Biochemist: The target is a bacterial esterase: MGKLAVADVDAVLFQTTLRVQVGDVNYGGHLANDAVLRLCHEVRMRWLAGLGWSETDAGGAGLIMADAAVQYLAQGFYGDELSAEMGVEDIGKGGFALLFRLTRITDGKVLARARTGMVCFDYARQKVCRLPEALKTVLEVV

The starting antibody Fv, numbered sequentially along each chain, is: VH: QVQLVQSGAEVKKPGASVKVSCKASGYNLGFYLINWVRQAPGQGLEWMGEIIPQSGDTYYDEKFQGRVTMTRDTSISTAYMELSRLRSDDTAVYYCARSELAWPPGMDYWGQGTTVTVSS VL: DIQMTQSPSFLSASVGDRVTITCRASQSIYKNLAWYQQKPEKAPKRLIYKASTLASGVPSRFSGSGSGTEFTLTISSLQPEDFATYYCQQDKTNYDTFGQGTKLEIK

The two are predicted to dock like this:
Amino acid sequence: MGKLAVADVDAVLFQTTLRVQVGDVNYGGHLANDAVLRLCHEVRMRWLAGLGWSETDAGGAGLIMADAAVQYLAQGFYGDELSAEMGVEDIGKGGFALLFRLTRITDGKVLARARTGMVCFDYARQKVCRLPEALKTVLEVV
Amino acid sequence: QVQLVQSGAEVKKPGASVKVSCKASGYNLGFYLINWVRQAPGQGLEWMGEIIPQSGDTYYDEKFQGRVTMTRDTSISTAYMELSRLRSDDTAVYYCARSELAWPPGMDYWGQGTTVTVSS
Amino acid sequence: DIQMTQSPSFLSASVGDRVTITCRASQSIYKNLAWYQQKPEKAPKRLIYKASTLASGVPSRFSGSGSGTEFTLTISSLQPEDFATYYCQQDKTNYDTFGQGTKLEIK
């Protein structure tokens, strides 16, 4: 698939389990390409919630997604149970990248890898901002 | 193409202020910073501070805190650096330089430099 | 508050030589390090970012390595146009810091 390569998750920052739902499948009955990012978004929300945070306040700043890349490795199907593993890379002054690996539990097949570039955002003022220290501390433990 | 164009050379007396402009073109400001870096004759590079043009937020090196003010006018894509209470050791070339707010690190595009000479 | 120390401060070498410049950070900066080349009376030019990624248009004889506190810039076969001063720079913290510079002269 072209020149795009998504780094694999090495150190796991967060893990959860997902199920492929009917809204996640395309006309051909397979996990839709755009559904991968929606599933990754759910993983990110669960990670933040486990810390007592939200996307609008993750340790003192909100988050927006500035870019994304997805590598599709195998087909997913309605009802599949996925192990979703999330890591981090490229921690900067006001952003970082999250890495995702979605693996079907029944056969261990990796369905997709994704990278989402996150930028810190002050939702109250609708402006970009620096990474708060509390968030940086969580990201750098990995 | 990304370009940073600075205002022209300045000659100032001790105690005066100088304001250098840096006009940015060829990119959207949203996820970038403008850094100000100076270089005295025969010396190395010295970071003075930065501004996030989208928000106006600034961060200054302690050495310049209280003497430097960094601003911007987003309507003309221009950043400004003002240094007050000038002394002879403020004689330097002043650069603006772009960097990314998030990643990757480093100043990828630099202005041409503005020579500021402080003398009696 | 991170100090960046380059060595050597001055280097004289011949065309074709392999040269190495080192940069030490007073505390870990991950890979948040860039290398710059500055020729006389010109603005600096970024050579390397993320410690080891070559910037667009930079010749492949330049390479960077390291992470944490120790970093190197290597020129594998020195060319006449490589006469310049080289700086490292960190931006892991909210305050950027440059090394003091390494002046490279061609014999």

Structural biologist: All the structures and binding outcomes here are computed, not measured.

Biochemist: The first step is VH I52V+Y59P. I52 grazes target V128, and Y59 rests against target R130. Would this hurt the binder's grip?

Structural biologist: Yes, predicted binding weakens sharply, with no reliable pose. Proline may distort the backbone as well as removing the ring, but either mutation could be responsible.

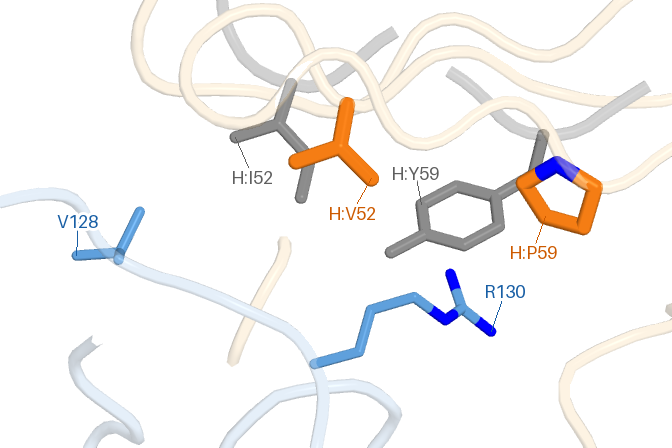
VH I52V+Y59P near target V128 and R130, with old side chains gray, new ones orange and target residues blue. Each close-up shows one of several predicted models, with close polar atoms joined by dashes; the text follows the consensus of the predictions, so the two can differ.

Biochemist: VH E50 forms salt bridges with target K93 and R130, while VH A102 sits against target G95. Is E50R+A102E worth pursuing?

Structural biologist: No, it is predicted to bind far worse, and its placement is uncertain. Arginine probably repels those positive residues, while glutamate may bury a charge.

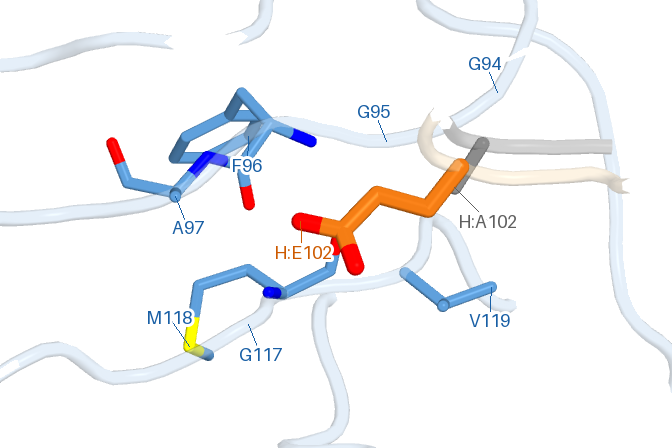
VH A102E laid onto the earlier pose, beside target G94–A97 and G117–V119.

Biochemist: Characterise VH E50W+S55Y, which replaces that same glutamate and a serine touching target K127.

Structural biologist: Very unfavourable in the prediction. No dependable pose emerges, though losing the salt bridges is a plausible cause.

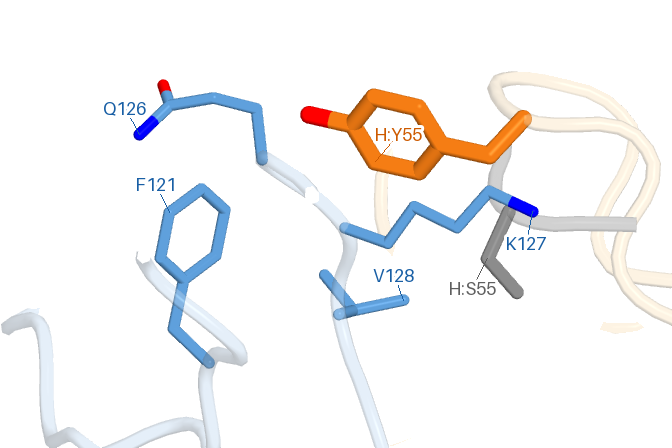
VH S55Y near target F121, Q126, K127 and V128.

Biochemist: VL Y30 brushes target I91, and VL N32 hydrogen-bonds to that residue's backbone. Would Y30F+N32D loosen the grip?

Structural biologist: Yes, modelled binding falls steeply. Neither replacement keeps a stable contact, perhaps partly because aspartate cannot donate a hydrogen bond as asparagine does.

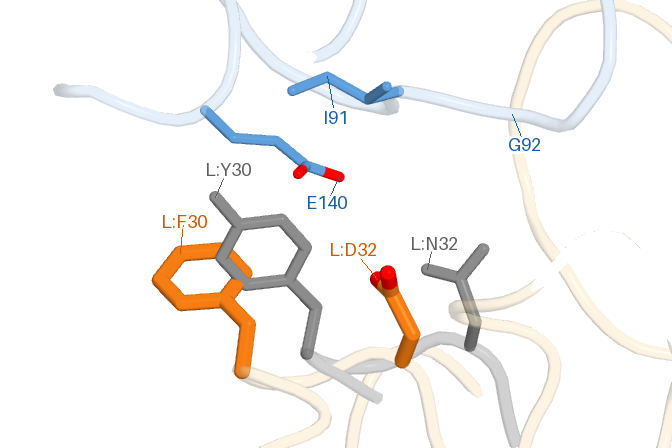
VL Y30F+N32D near target I91, G92 and E140.

Biochemist: Is VH Q54D+L101H worth pursuing? Q54 contacts target K127 and V128, while L101 touches target V128 and pairs backbones with G94.

Structural biologist: Not for predicted binding, which is about unchanged. Those contacts largely persist, and histidine bonds to target C129's backbone, but VH F31 loses target I64 and A66. Gains and losses may cancel.

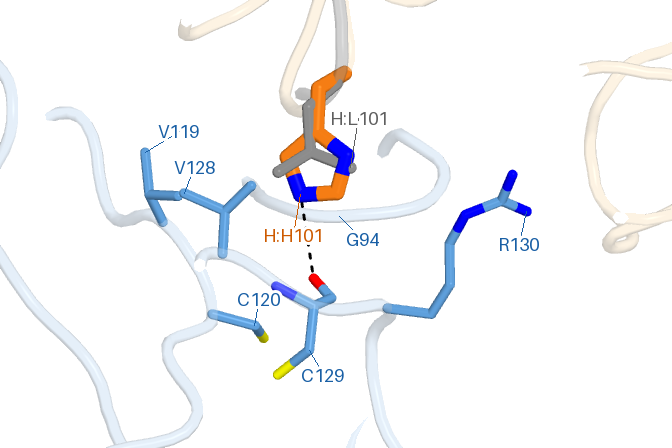
VH L101H near target G94, V128 and C129.

Biochemist: Characterise VH S55Y+W103N. S55 touches target K127, and W103 packs against and hydrogen-bonds to target D90.

Structural biologist: Unfavourable: predicted binding suffers badly, so the start remains our baseline. Tyrosine adds contacts with target D122, R125 and C129, but asparagine scarcely reaches D90. Losing the large ring may outweigh those additions, although neither mutation is isolated.

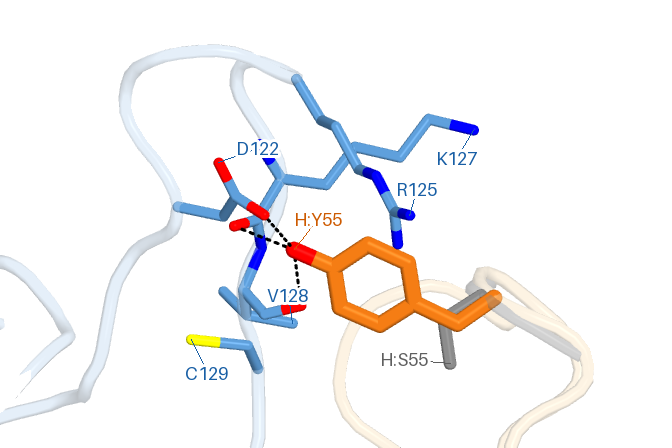
VH S55Y near target D122, R125 and K127–C129, with the old binder laid onto the new pose.

Biochemist: Would VL Y30R+K92F hurt? Y30 only skims target I91, but K92 makes a salt bridge with target E140.

Structural biologist: No, predicted binding improves, making this the baseline. Arginine packs against target I91, while phenylalanine lies against target K136 and E140 and bonds to K136 through its backbone. Better packing may repay the lost bridge.

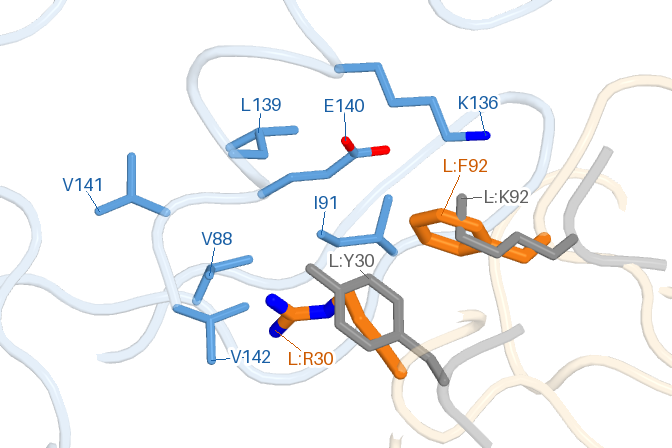
VL Y30R+K92F near target I91, K136 and E140.

Biochemist: VH P105 has no lasting contact with the target. Is P105Y worth pursuing?

Structural biologist: Yes, it is predicted to bind better and joins the baseline. Tyrosine hydrogen-bonds to target D90 and R115, so its reach and hydroxyl probably recruit partners unavailable to proline.

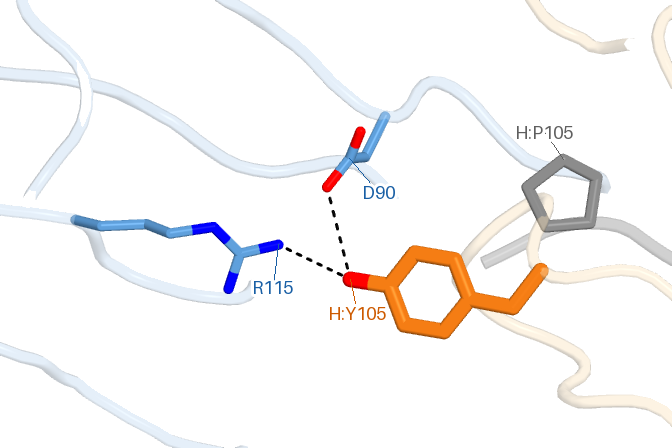
VH P105Y beside target D90 and R115.

Biochemist: Characterise VH W103Y + VL T93N. The tryptophan now touches target A66, D90, F96 and G117, bonding to F96's backbone. The threonine grazes target K93 and K136.

Structural biologist: Favourable: computed binding improves, and both mutations carry forward. Tyrosine hydrogen-bonds to target D67 and nestles against D90, F96, A97, R115 and G117. Asparagine remains peripheral, so the contacts suggest tyrosine matters more, though this step cannot separate them.

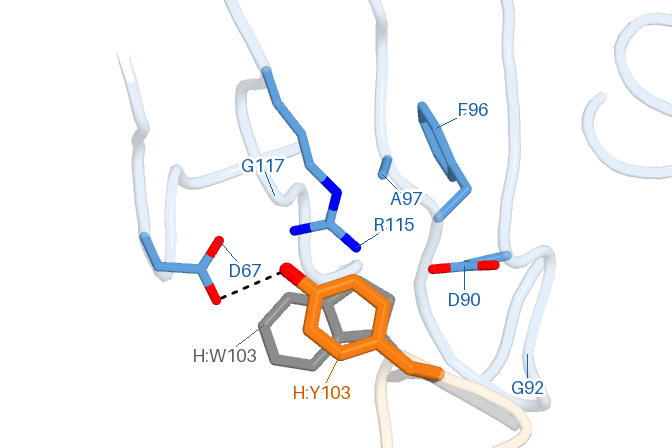
VH W103Y among target D67, D90, F96, A97, R115 and G117.

Biochemist: Would VH Y59W+P104H weaken the grip? Y59 leans on target R130, and P104 now fits against target D90, I91 and G92.

Structural biologist: Yes, predicted binding drops. Tryptophan keeps R130, but histidine loses G92, and VL R30, N32 and F92 lose contacts too. Proline may hold the loop in a shape that helps seat both chains.

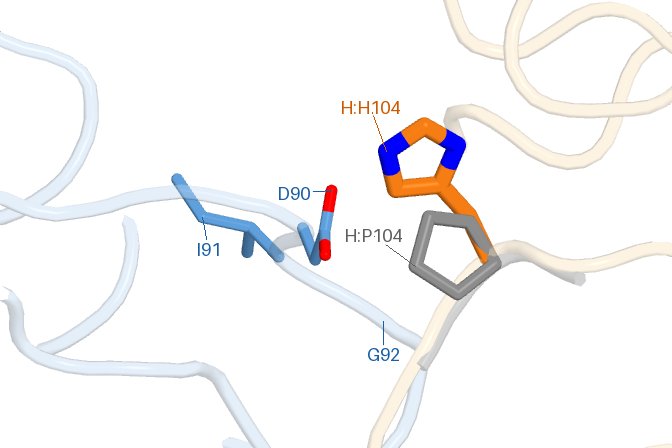
VH P104H beside target D90, I91 and G92.

Biochemist: Is VH Q54D worthwhile alone? The glutamine touches target K127 and V128, bonding to V128's backbone.

Structural biologist: Not for binding, which is predicted to hold steady. Aspartate preserves those contacts, so either polar side chain seems adequate.

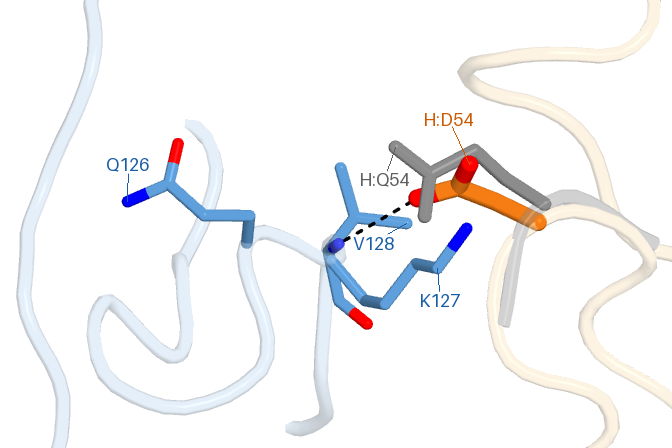
VH Q54D beside target Q126, K127 and V128.

Biochemist: Characterise VH A102L. The alanine touches target G95 and pairs backbones with target G92 and F96.

Structural biologist: Neutral: modelled binding hardly moves, so alanine stays. Leucine reaches target A66, G117, M118 and V119, but the F96 bond disappears, and VH F31 and Y103 lose some packing. The extra bulk apparently just trades contacts.

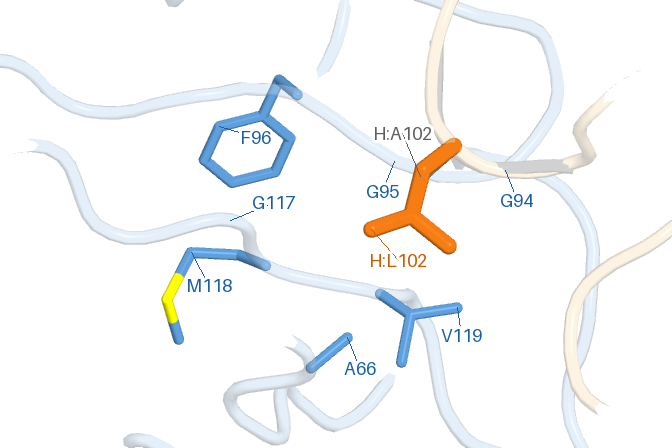
VH A102L among target A66, G95, F96 and G117–V119.

Biochemist: Would VH E50D+P104Y hurt? E50 packs against target K93 and bridges to it and R130, while P104 sits on target D90 through G92.

Structural biologist: Yes, binding is expected to weaken. Aspartate retains the salt bridges but loses the packing, and tyrosine hardly meets proline's former partners. The shorter acid, the lost proline or both could explain it.

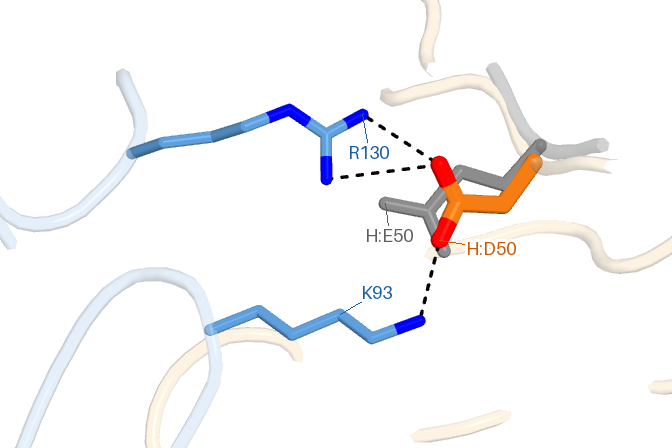
VH E50D beside target K93 and R130.

Biochemist: Is VH Q54D+Y103W worth pursuing? Q54 contacts target K127 and V128, and Y103 bonds to target D67 amid its packing partners.

Structural biologist: No, it is predicted to bind worse. Aspartate keeps its neighbours, while tryptophan gains target A66 and V119 but loses D67, D90, A97 and R115. Since Q54D alone is neutral, this implicates Y103W, probably through the missing hydroxyl and altered fit.

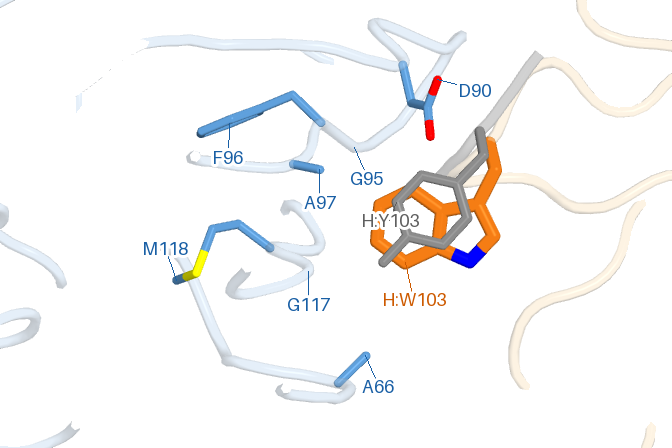
VH Y103W among target A66, D90, F96, A97 and G117.

Biochemist: Characterise VL R30Y+Y95W. R30 now bonds to the backbones of target E140 and V142, and Y95 brushes target K93.

Structural biologist: Neutral: predicted binding is similar, and the baseline stands. Tyrosine keeps the E140 bond, while tryptophan finds no consistent partner. Arginine therefore looks dispensable here.

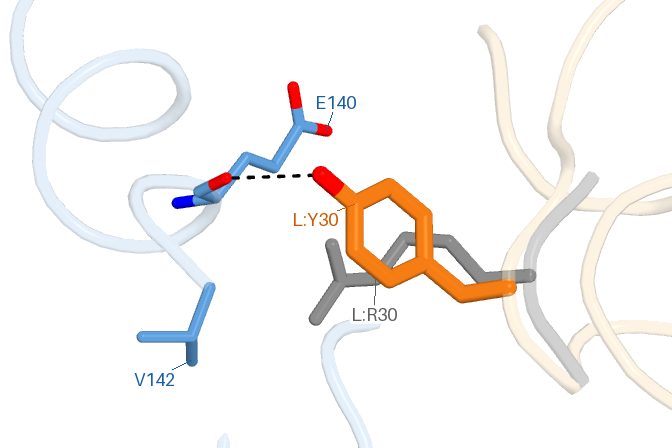
VL R30Y beside target E140 and V142.

Biochemist: Which design is best overall?

Structural biologist: The one carrying VH W103Y+P105Y and VL Y30R+K92F+T93N, predicted to bind far better than the start: VH: QVQLVQSGAEVKKPGASVKVSCKASGYNLGFYLINWVRQAPGQGLEWMGEIIPQSGDTYYDEKFQGRVTMTRDTSISTAYMELSRLRSDDTAVYYCARSELAYPYGMDYWGQGTTVTVSS VL: DIQMTQSPSFLSASVGDRVTITCRASQSIRKNLAWYQQKPEKAPKRLIYKASTLASGVPSRFSGSGSGTEFTLTISSLQPEDFATYYCQQDFNNYDTFGQGTKLEIK

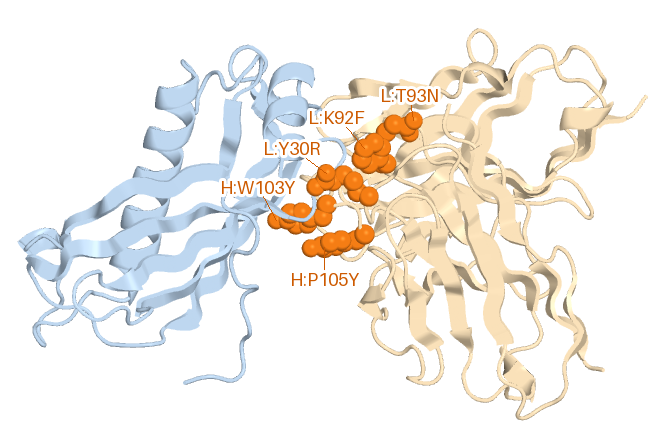
The final complex, with the target pale blue, the binder pale orange and side chains that differ from the start as orange spheres.

Biochemist: What does this target want from a binder?

Structural biologist: The predictions favour a VH loop that pairs its backbone, at L101 and A102, with the target's glycine-rich stretch from G92 to F96. They prefer proline at VH 104, flanked by tyrosines that hydrogen-bond to target D67, D90 and R115. Acidic VH E50 and VL D96 meet target K93, with E50 also holding R130. Aromatic VH F31, VH Y59 and VL F92 supply packing, and VL N32 offers an amide to the target's backbone.

VH 54 tolerates aspartate, and extra bulk at VH 102 brings no predicted gain. The predictions discourage removing the acid at VH 50, placing proline at VH 59, replacing VH Y103 or P104, or making VL 32 acidic, though most of those warnings rest on paired mutations.